User: What chemical problem does this site on a Rickettsiaceae PIN domain-containing protein pose for a nanobody?

Target: MQQKNKSLLKSEHILLDTSEVITLLKKETGYKLIEEIIANSSISSVNLSELVSVLVRTNIPMHEIDKIITDIVPTIIPFSKEIAIEAGKLTSFTKQYGLSLGDRACIATGMYHNMIIYTTDKIWAELKIKDANIKLIR

Starting nanobody: QVQLVESGGGLVQPGGSLRLSCAASGFGFEDALSIWVRQAPGKGPEWIAYILPIGYTWRDDSTKGRFTISRDNAKNTLYLQMTSLKPEDTALYYCARYSLGGSGSSYRGPGTQVTVSS

Predicted complex (target, then binder):
Amino acid sequence: MQQKNKSLLKSEHILLDTSEVITLLKKETGYKLIEEIIANSSISSVNLSELVSVLVRTNIPMHEIDKIITDIVPTIIPFSKEIAIEAGKLTSFTKQYGLSLGDRACIATGMYHNMIIYTTDKIWAELKIKDANIKLIR
Amino acid sequence: QVQLVESGGGLVQPGGSLRLSCAASGFGFEDALSIWVRQAPGKGPEWIAYILPIGYTWRDDSTKGRFTISRDNAKNTLYLQMTSLKPEDTALYYCARYSLGGSGSSYRGPGTQVTVSS
Repeated sequence: MQQKNKSLLKSEHILLDTSEVITLLKKETGYKLIEEIIANSSISSVNLSELVSVLVRTNIPMHEIDKIITDIVPTIIPFSKEIAIEAGKLTSFTKQYGLSLGDRACIATGMYHNMIIYTTDKIWAELKIKDANIKLIR
Repeated sequence: QVQLVESGGGLVQPGGSLRLSCAASGFGFEDALSIWVRQAPGKGPEWIAYILPIGYTWRDDSTKGRFTISRDNAKNTLYLQMTSLKPEDTALYYCARYSLGGSGSSYRGPGTQVTVSS
């Protein structure tokens, strides 16, 4: 079966948003599932920026922030031109629900790469965004 | 008031072992990023190990598995077990606590001296 390796790669197509990484780091409700999947997960480079912003406020030296991110979040997906356009297309549908650029970037990344998007935000799980595979972590 | 106080340092011969302790008051280690840092004279600080709230631990490659971080939440104490000590491990060792999520405070202790010399 020529597609065996691609089936295994599909099992590694999980995308997290910034809130899931924070949930893991702070040991909030739902962190245990994230702990199990994070080694095979990705985040958008836009969500990386949000995570760094959060960590900078903790007075952790920048050099050490890089080590923490590298150790915790194994895969970063670039925010390409193609994904940026998809994120922009989501604006009118998502803005009324309070979703940020970071949220739209995460969703667009998952749509573009056909990934499963895990979120702790109930609003995301209740949205009916076409072609987005969103699952709620509880 | 939040305080961190280290203990367990001292003079030890190469190949020896020490266990450092960091006692906390005013908060626990369970909900924060907790770190052991060392600083040799004339050098910048070096993170050598940390432990996350979920229990995940990391250690710097420079220790090559000789150092192990742990915590005892009931005693509100962070530990660093050091083995196979080398002269280059000579430094002031201190613990630090960082609140994740951007709204908390960061704290460090005054440190405990570790000197590895024959």

Advisor: Its helices and loops mix hydrophobic side chains with charged ones, so a binder must bury nonpolar surface without leaving polar groups unpaired. All structures and binding outcomes here are predictions, untested by experiment. Numbering runs sequentially along each chain, without an antibody scheme.

User: What do S99→A and S106→G in the binder's CDR3 do?

Advisor: Neither serine has assignable contacts, because the starting design has no reliable placement. Predicted affinity is lower. The candidate is also unplaced, so contacts offer no explanation.

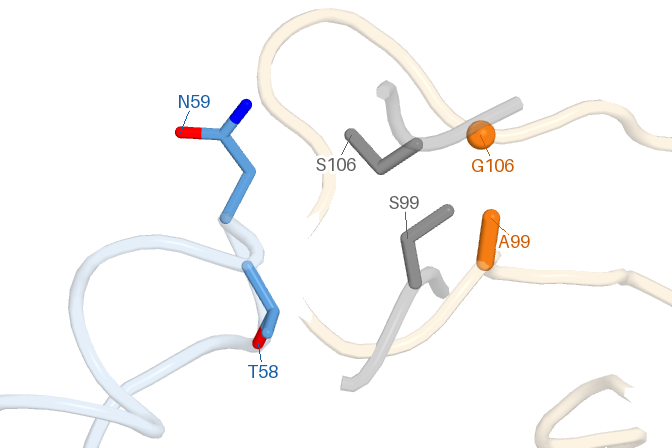
S99→A and S106→G are shown near target T58 and N59, with old side chains gray, new ones orange and target residues blue. Only one of the repeated predictions is pictured each time, with dashes for its possible hydrogen bonds; a bond that most other predictions lack is treated as absent in the text.

User: And D31→E in CDR1?

Advisor: The aspartate's partners are likewise unknown. Computed binding goes down, with no dependable pose to interpret, and the start remains the running best.

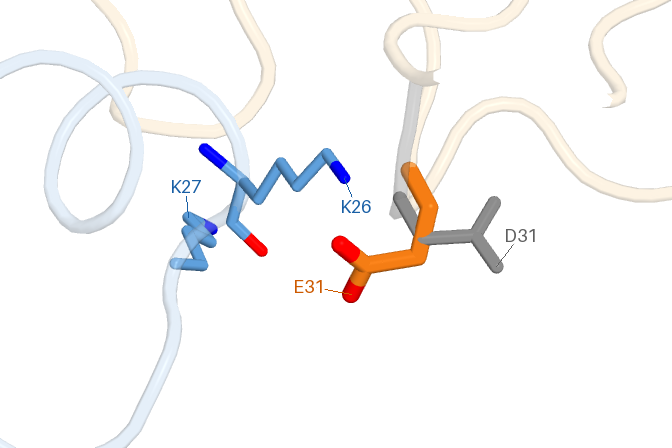
D31→E appears beside target K26 and K27.

User: What about I54→F in CDR2?

Advisor: The isoleucine has no defined contacts either. The modelled interface improves greatly, making this the running best. The binder now docks convincingly, with F54 against target L24, L25, Y31 and E35. A broad aromatic ring probably covers this largely nonpolar patch better than a branched chain.

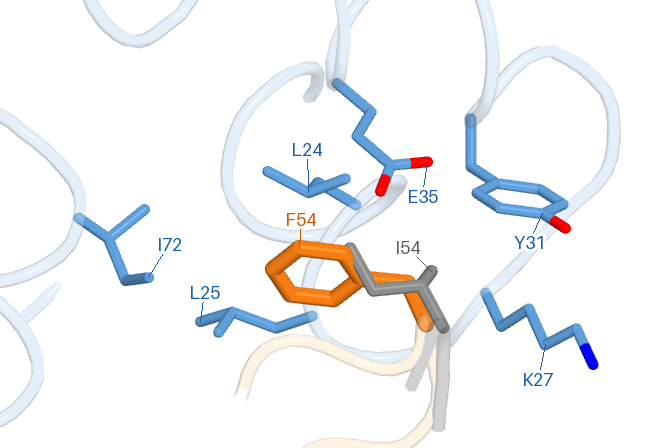
I54→F is shown among target L24, L25, Y31 and E35.

User: Suppose F54→M comes with G101→F in CDR3?

Advisor: F54 occupies that patch, while G101 grazes target K26. Predicted affinity is much lower, and the pose becomes unreliable. Losing the ring at 54 or adding bulk at 101 could be responsible.

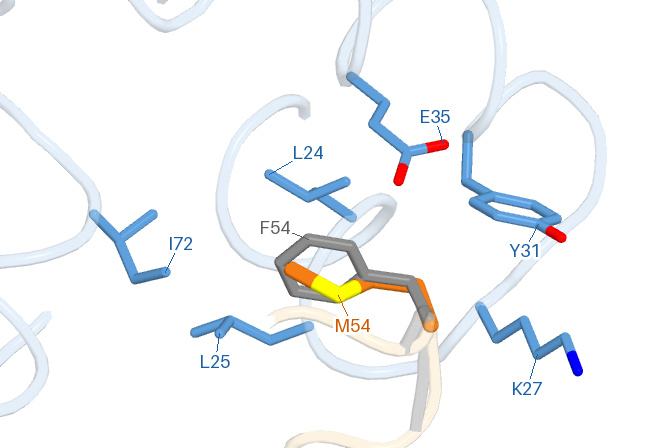
F54→M appears near target L24, L25, Y31 and E35.

User: How about F54→E with Y56→P, both in CDR2?

Advisor: F54 covers the same patch, and Y56 rests on target D71 and I72. Computed binding drops sharply. No credible pose remains, perhaps because glutamate brings charge near the target's leucines and E35, or because proline distorts the loop.

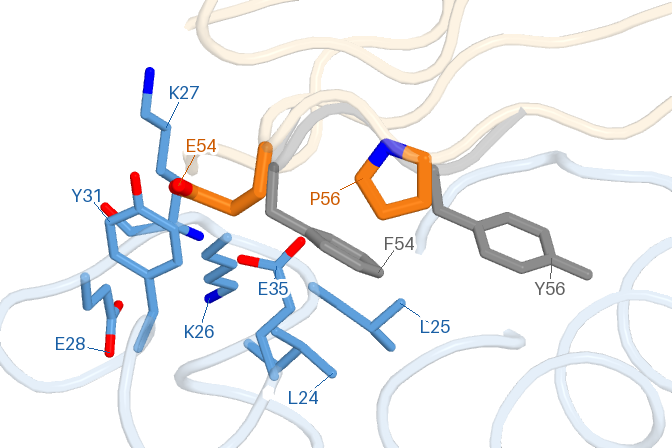
F54→E and Y56→P are overlaid on the earlier pose, near target L24, L25, Y31 and E35.

User: What happens with L52→F in CDR2?

Advisor: L52 lies against target L25. The modelled interface deteriorates. The ring keeps that contact and reaches target I68, but despite other new packing, binder E30, L33 and Y50 lose their respective salt bridge, packing and hydrogen bond to target K27, I68 and D71. The added bulk seems to shift the fit.

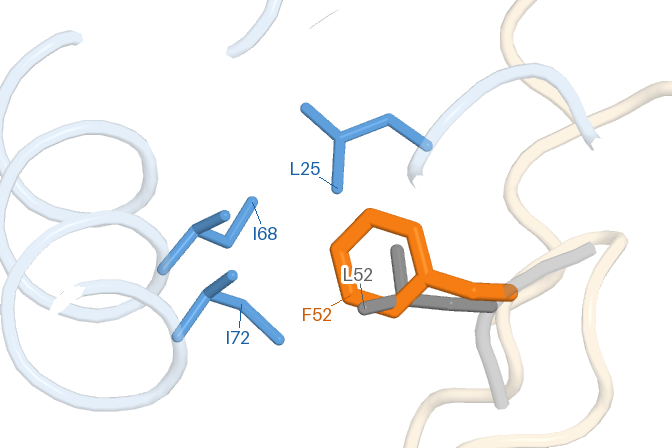
L52→F is drawn with target L25, I68 and I72.

User: And P53→G next door?

Advisor: The proline also sits on target L25. This candidate is far inferior by the score. Glycine only brushes target L25 and K27, and binder Y98 loses target P61. Proline probably supplies both packing and loop rigidity.

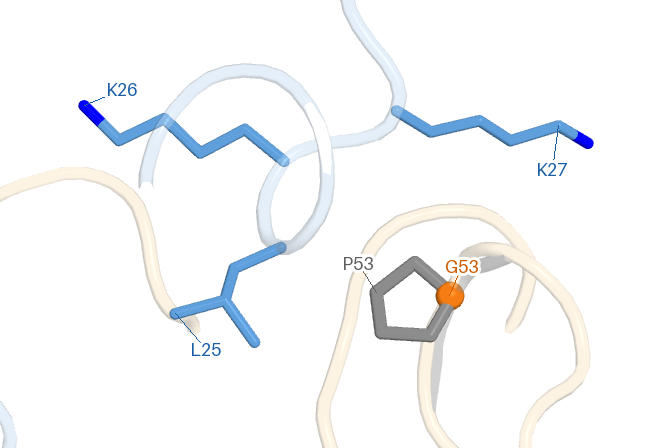
P53→G appears beside target L25, K26 and K27.

User: What does W58→Q in CDR2 do?

Advisor: The tryptophan leans on target K67. Predicted affinity is about the same, and the substitution is not kept. Glutamine finds no lasting partner and binder Y98 loses target P61, but binder W47 gains target I60 and Y56 hydrogen-bonds to the target's D71 backbone, possibly compensating.

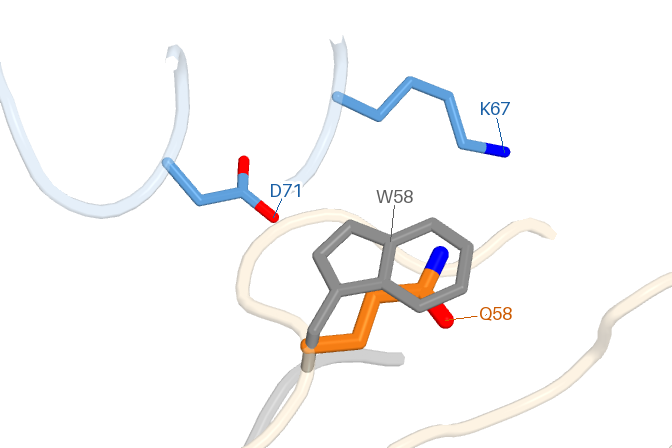
W58→Q is shown with target K67 and D71.

User: What about Y56→H together with G101→D?

Advisor: Y56 contacts target D71 and I72, and G101 skims target K26. Computed binding goes up, and both substitutions join F54 in the running best. Histidine keeps the packing and adds a hydrogen bond to D71, although binder L33 loses target I68. D101 has no stable partner. The new bond is a plausible cause, but this pair cannot settle the credit.

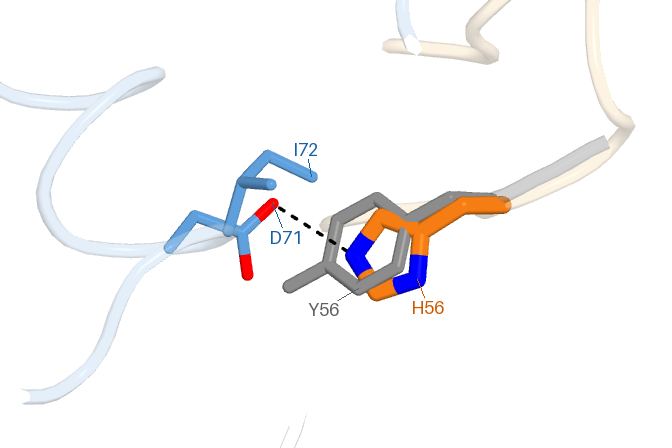
Y56→H appears against target D71 and I72.

User: And S103→D in CDR3?

Advisor: The serine only just reaches target R57. Computed binding is essentially unchanged, so serine stays. Aspartate makes no persistent contact, suggesting a peripheral position.

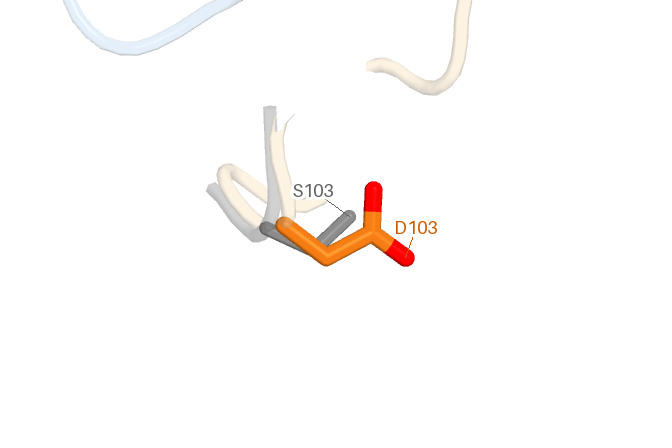
S103→D is shown with no target residue close enough to draw.

User: How does L100→G in CDR3 fare?

Advisor: The leucine lightly touches target L25, K26, T58 and I60. The modelled interface deteriorates severely, and the binder's placement becomes uncertain. Such light contacts hardly explain this; glycine may leave CDR3 too flexible.

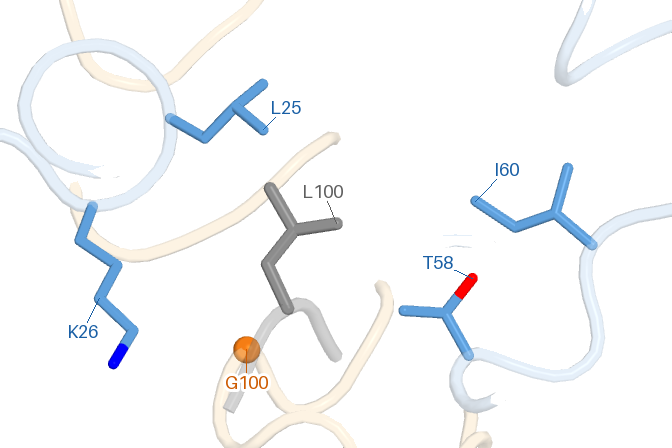
L100→G is drawn among target L25, K26, T58 and I60.

User: Suppose W58→G accompanies Y98→R in CDR3?

Advisor: In the running best, W58 rests on target D71, and Y98 spans target N59, I60 and P61. Predicted affinity is lower. Arginine keeps I60 and P61 and forms a salt bridge with target E64, while glycine scarcely reaches D71. Despite added contacts elsewhere, binder H56 loses its hydrogen bond, which may contribute.

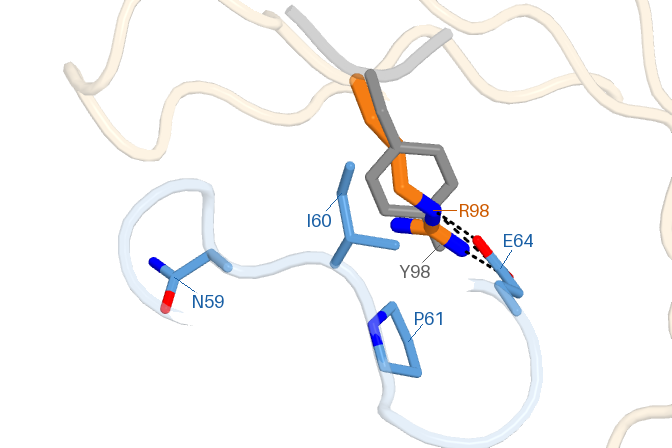
Y98→R appears near target N59, I60, P61 and E64.

User: What about Y50→K with W58→V, both in CDR2?

Advisor: Y50 lies on target I68 and hydrogen-bonds to target D71, which W58 also touches. Computed binding falls steeply. Lysine keeps I68 and pairs with target E64, and valine still meets D71. The salt bridge may not repay the loss of tyrosine's ring and hydrogen bond, though either substitution could matter.

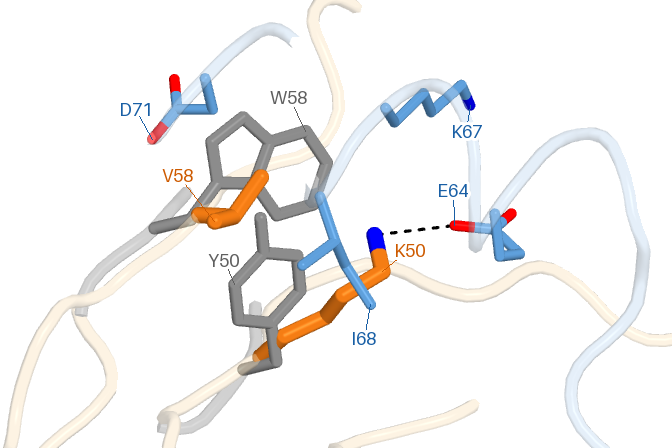
Y50→K and W58→V are shown with target E64, K67, I68 and D71.

User: And H56→Y combined with S103→D?

Advisor: H56 hydrogen-bonds to target D71 and sits against it and I72; S103 grazes target R57. The candidate is inferior by the score. Tyrosine retains the packing without the bond, and binder W58 leaves D71, although binder D101 gains a salt bridge to target K26. D103 still only grazes R57. Since S103→D alone is neutral, losing histidine is the likelier cause.

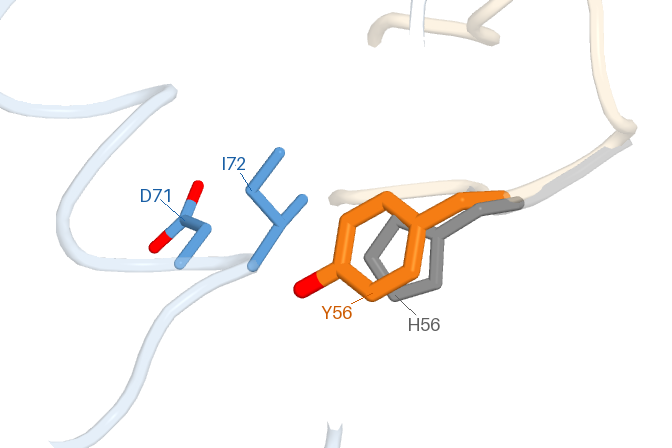
H56→Y appears beside target D71 and I72.

User: What does Y50→K do alone?

Advisor: The tyrosine again starts on target I68, bonded to target D71. Predicted affinity is far lower. Lysine trades both contacts for a salt bridge to target E64, and new packing elsewhere does not compensate. This substitution is thus damaging by itself, probably because a flexible, charged chain covers I68 poorly and leaves D71 without the hydroxyl.

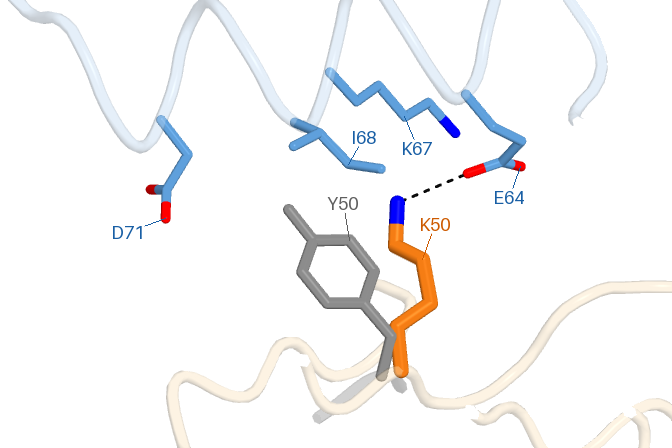
Y50→K is drawn with target E64, K67, I68 and D71.

User: And Y98→R alone?

Advisor: Y98 lies across target N59, I60 and P61. The modelled interface deteriorates greatly. Arginine touches N59 and I60 and hydrogen-bonds to the N59 backbone, but misses P61, which binder W47 now meets. A flat ring apparently suits this loop better. The milder loss alongside W58→G may reflect arginine reaching target P61 and E64 there.

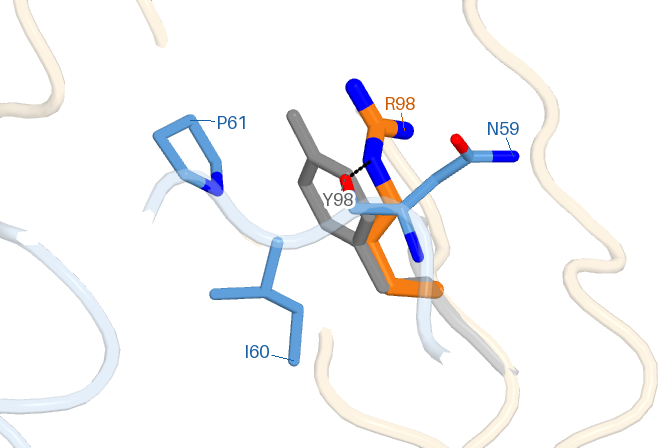
Y98→R is shown against target N59, I60 and P61.

User: Which design is best overall?

Advisor: The one carrying I54→F, Y56→H and G101→D, which has a confidently modelled interface and far higher predicted affinity than the start.

Final nanobody: QVQLVESGGGLVQPGGSLRLSCAASGFGFEDALSIWVRQAPGKGPEWIAYILPFGHTWRDDSTKGRFTISRDNAKNTLYLQMTSLKPEDTALYYCARYSLDGSGSSYRGPGTQVTVSS

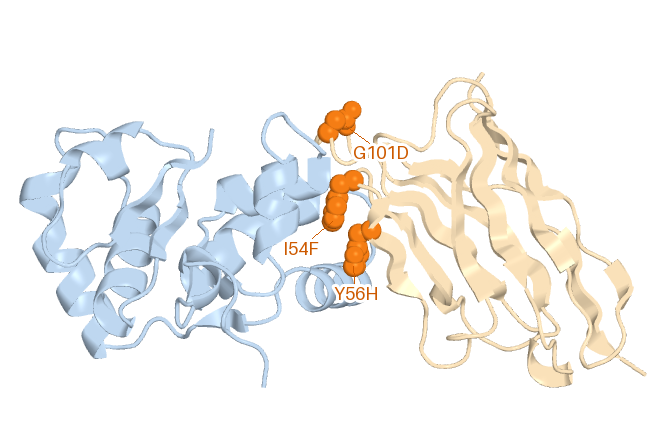
The final complex shows the target in pale blue and the binder in pale orange, with substituted side chains as orange spheres.

User: What does this target want from a binder?

Advisor: The predictions favor rings on nonpolar surface, supported by hydrogen bonds. In CDR2, that means F54 on target L24, L25, Y31 and E35, with Y50 and H56 covering target I68 and I72 respectively and both bonding to target D71. Binder L52 and P53 offer moderate bulk and probably rigidity against target L25. In CDR3, Y98 covers the target's N59–P61 loop, while binder G104 and S106 hydrogen-bond to N59. Binder L33 and W47 add packing on target I60.

Binder position 58 tolerates glutamine and 103 tolerates aspartate, while D101's own contribution is unresolved. The predictions disfavor glycine at 53 or 100, phenylalanine at 52, and exchanging the tyrosines at 50 or 98 for long, positively charged side chains, even when a salt bridge results.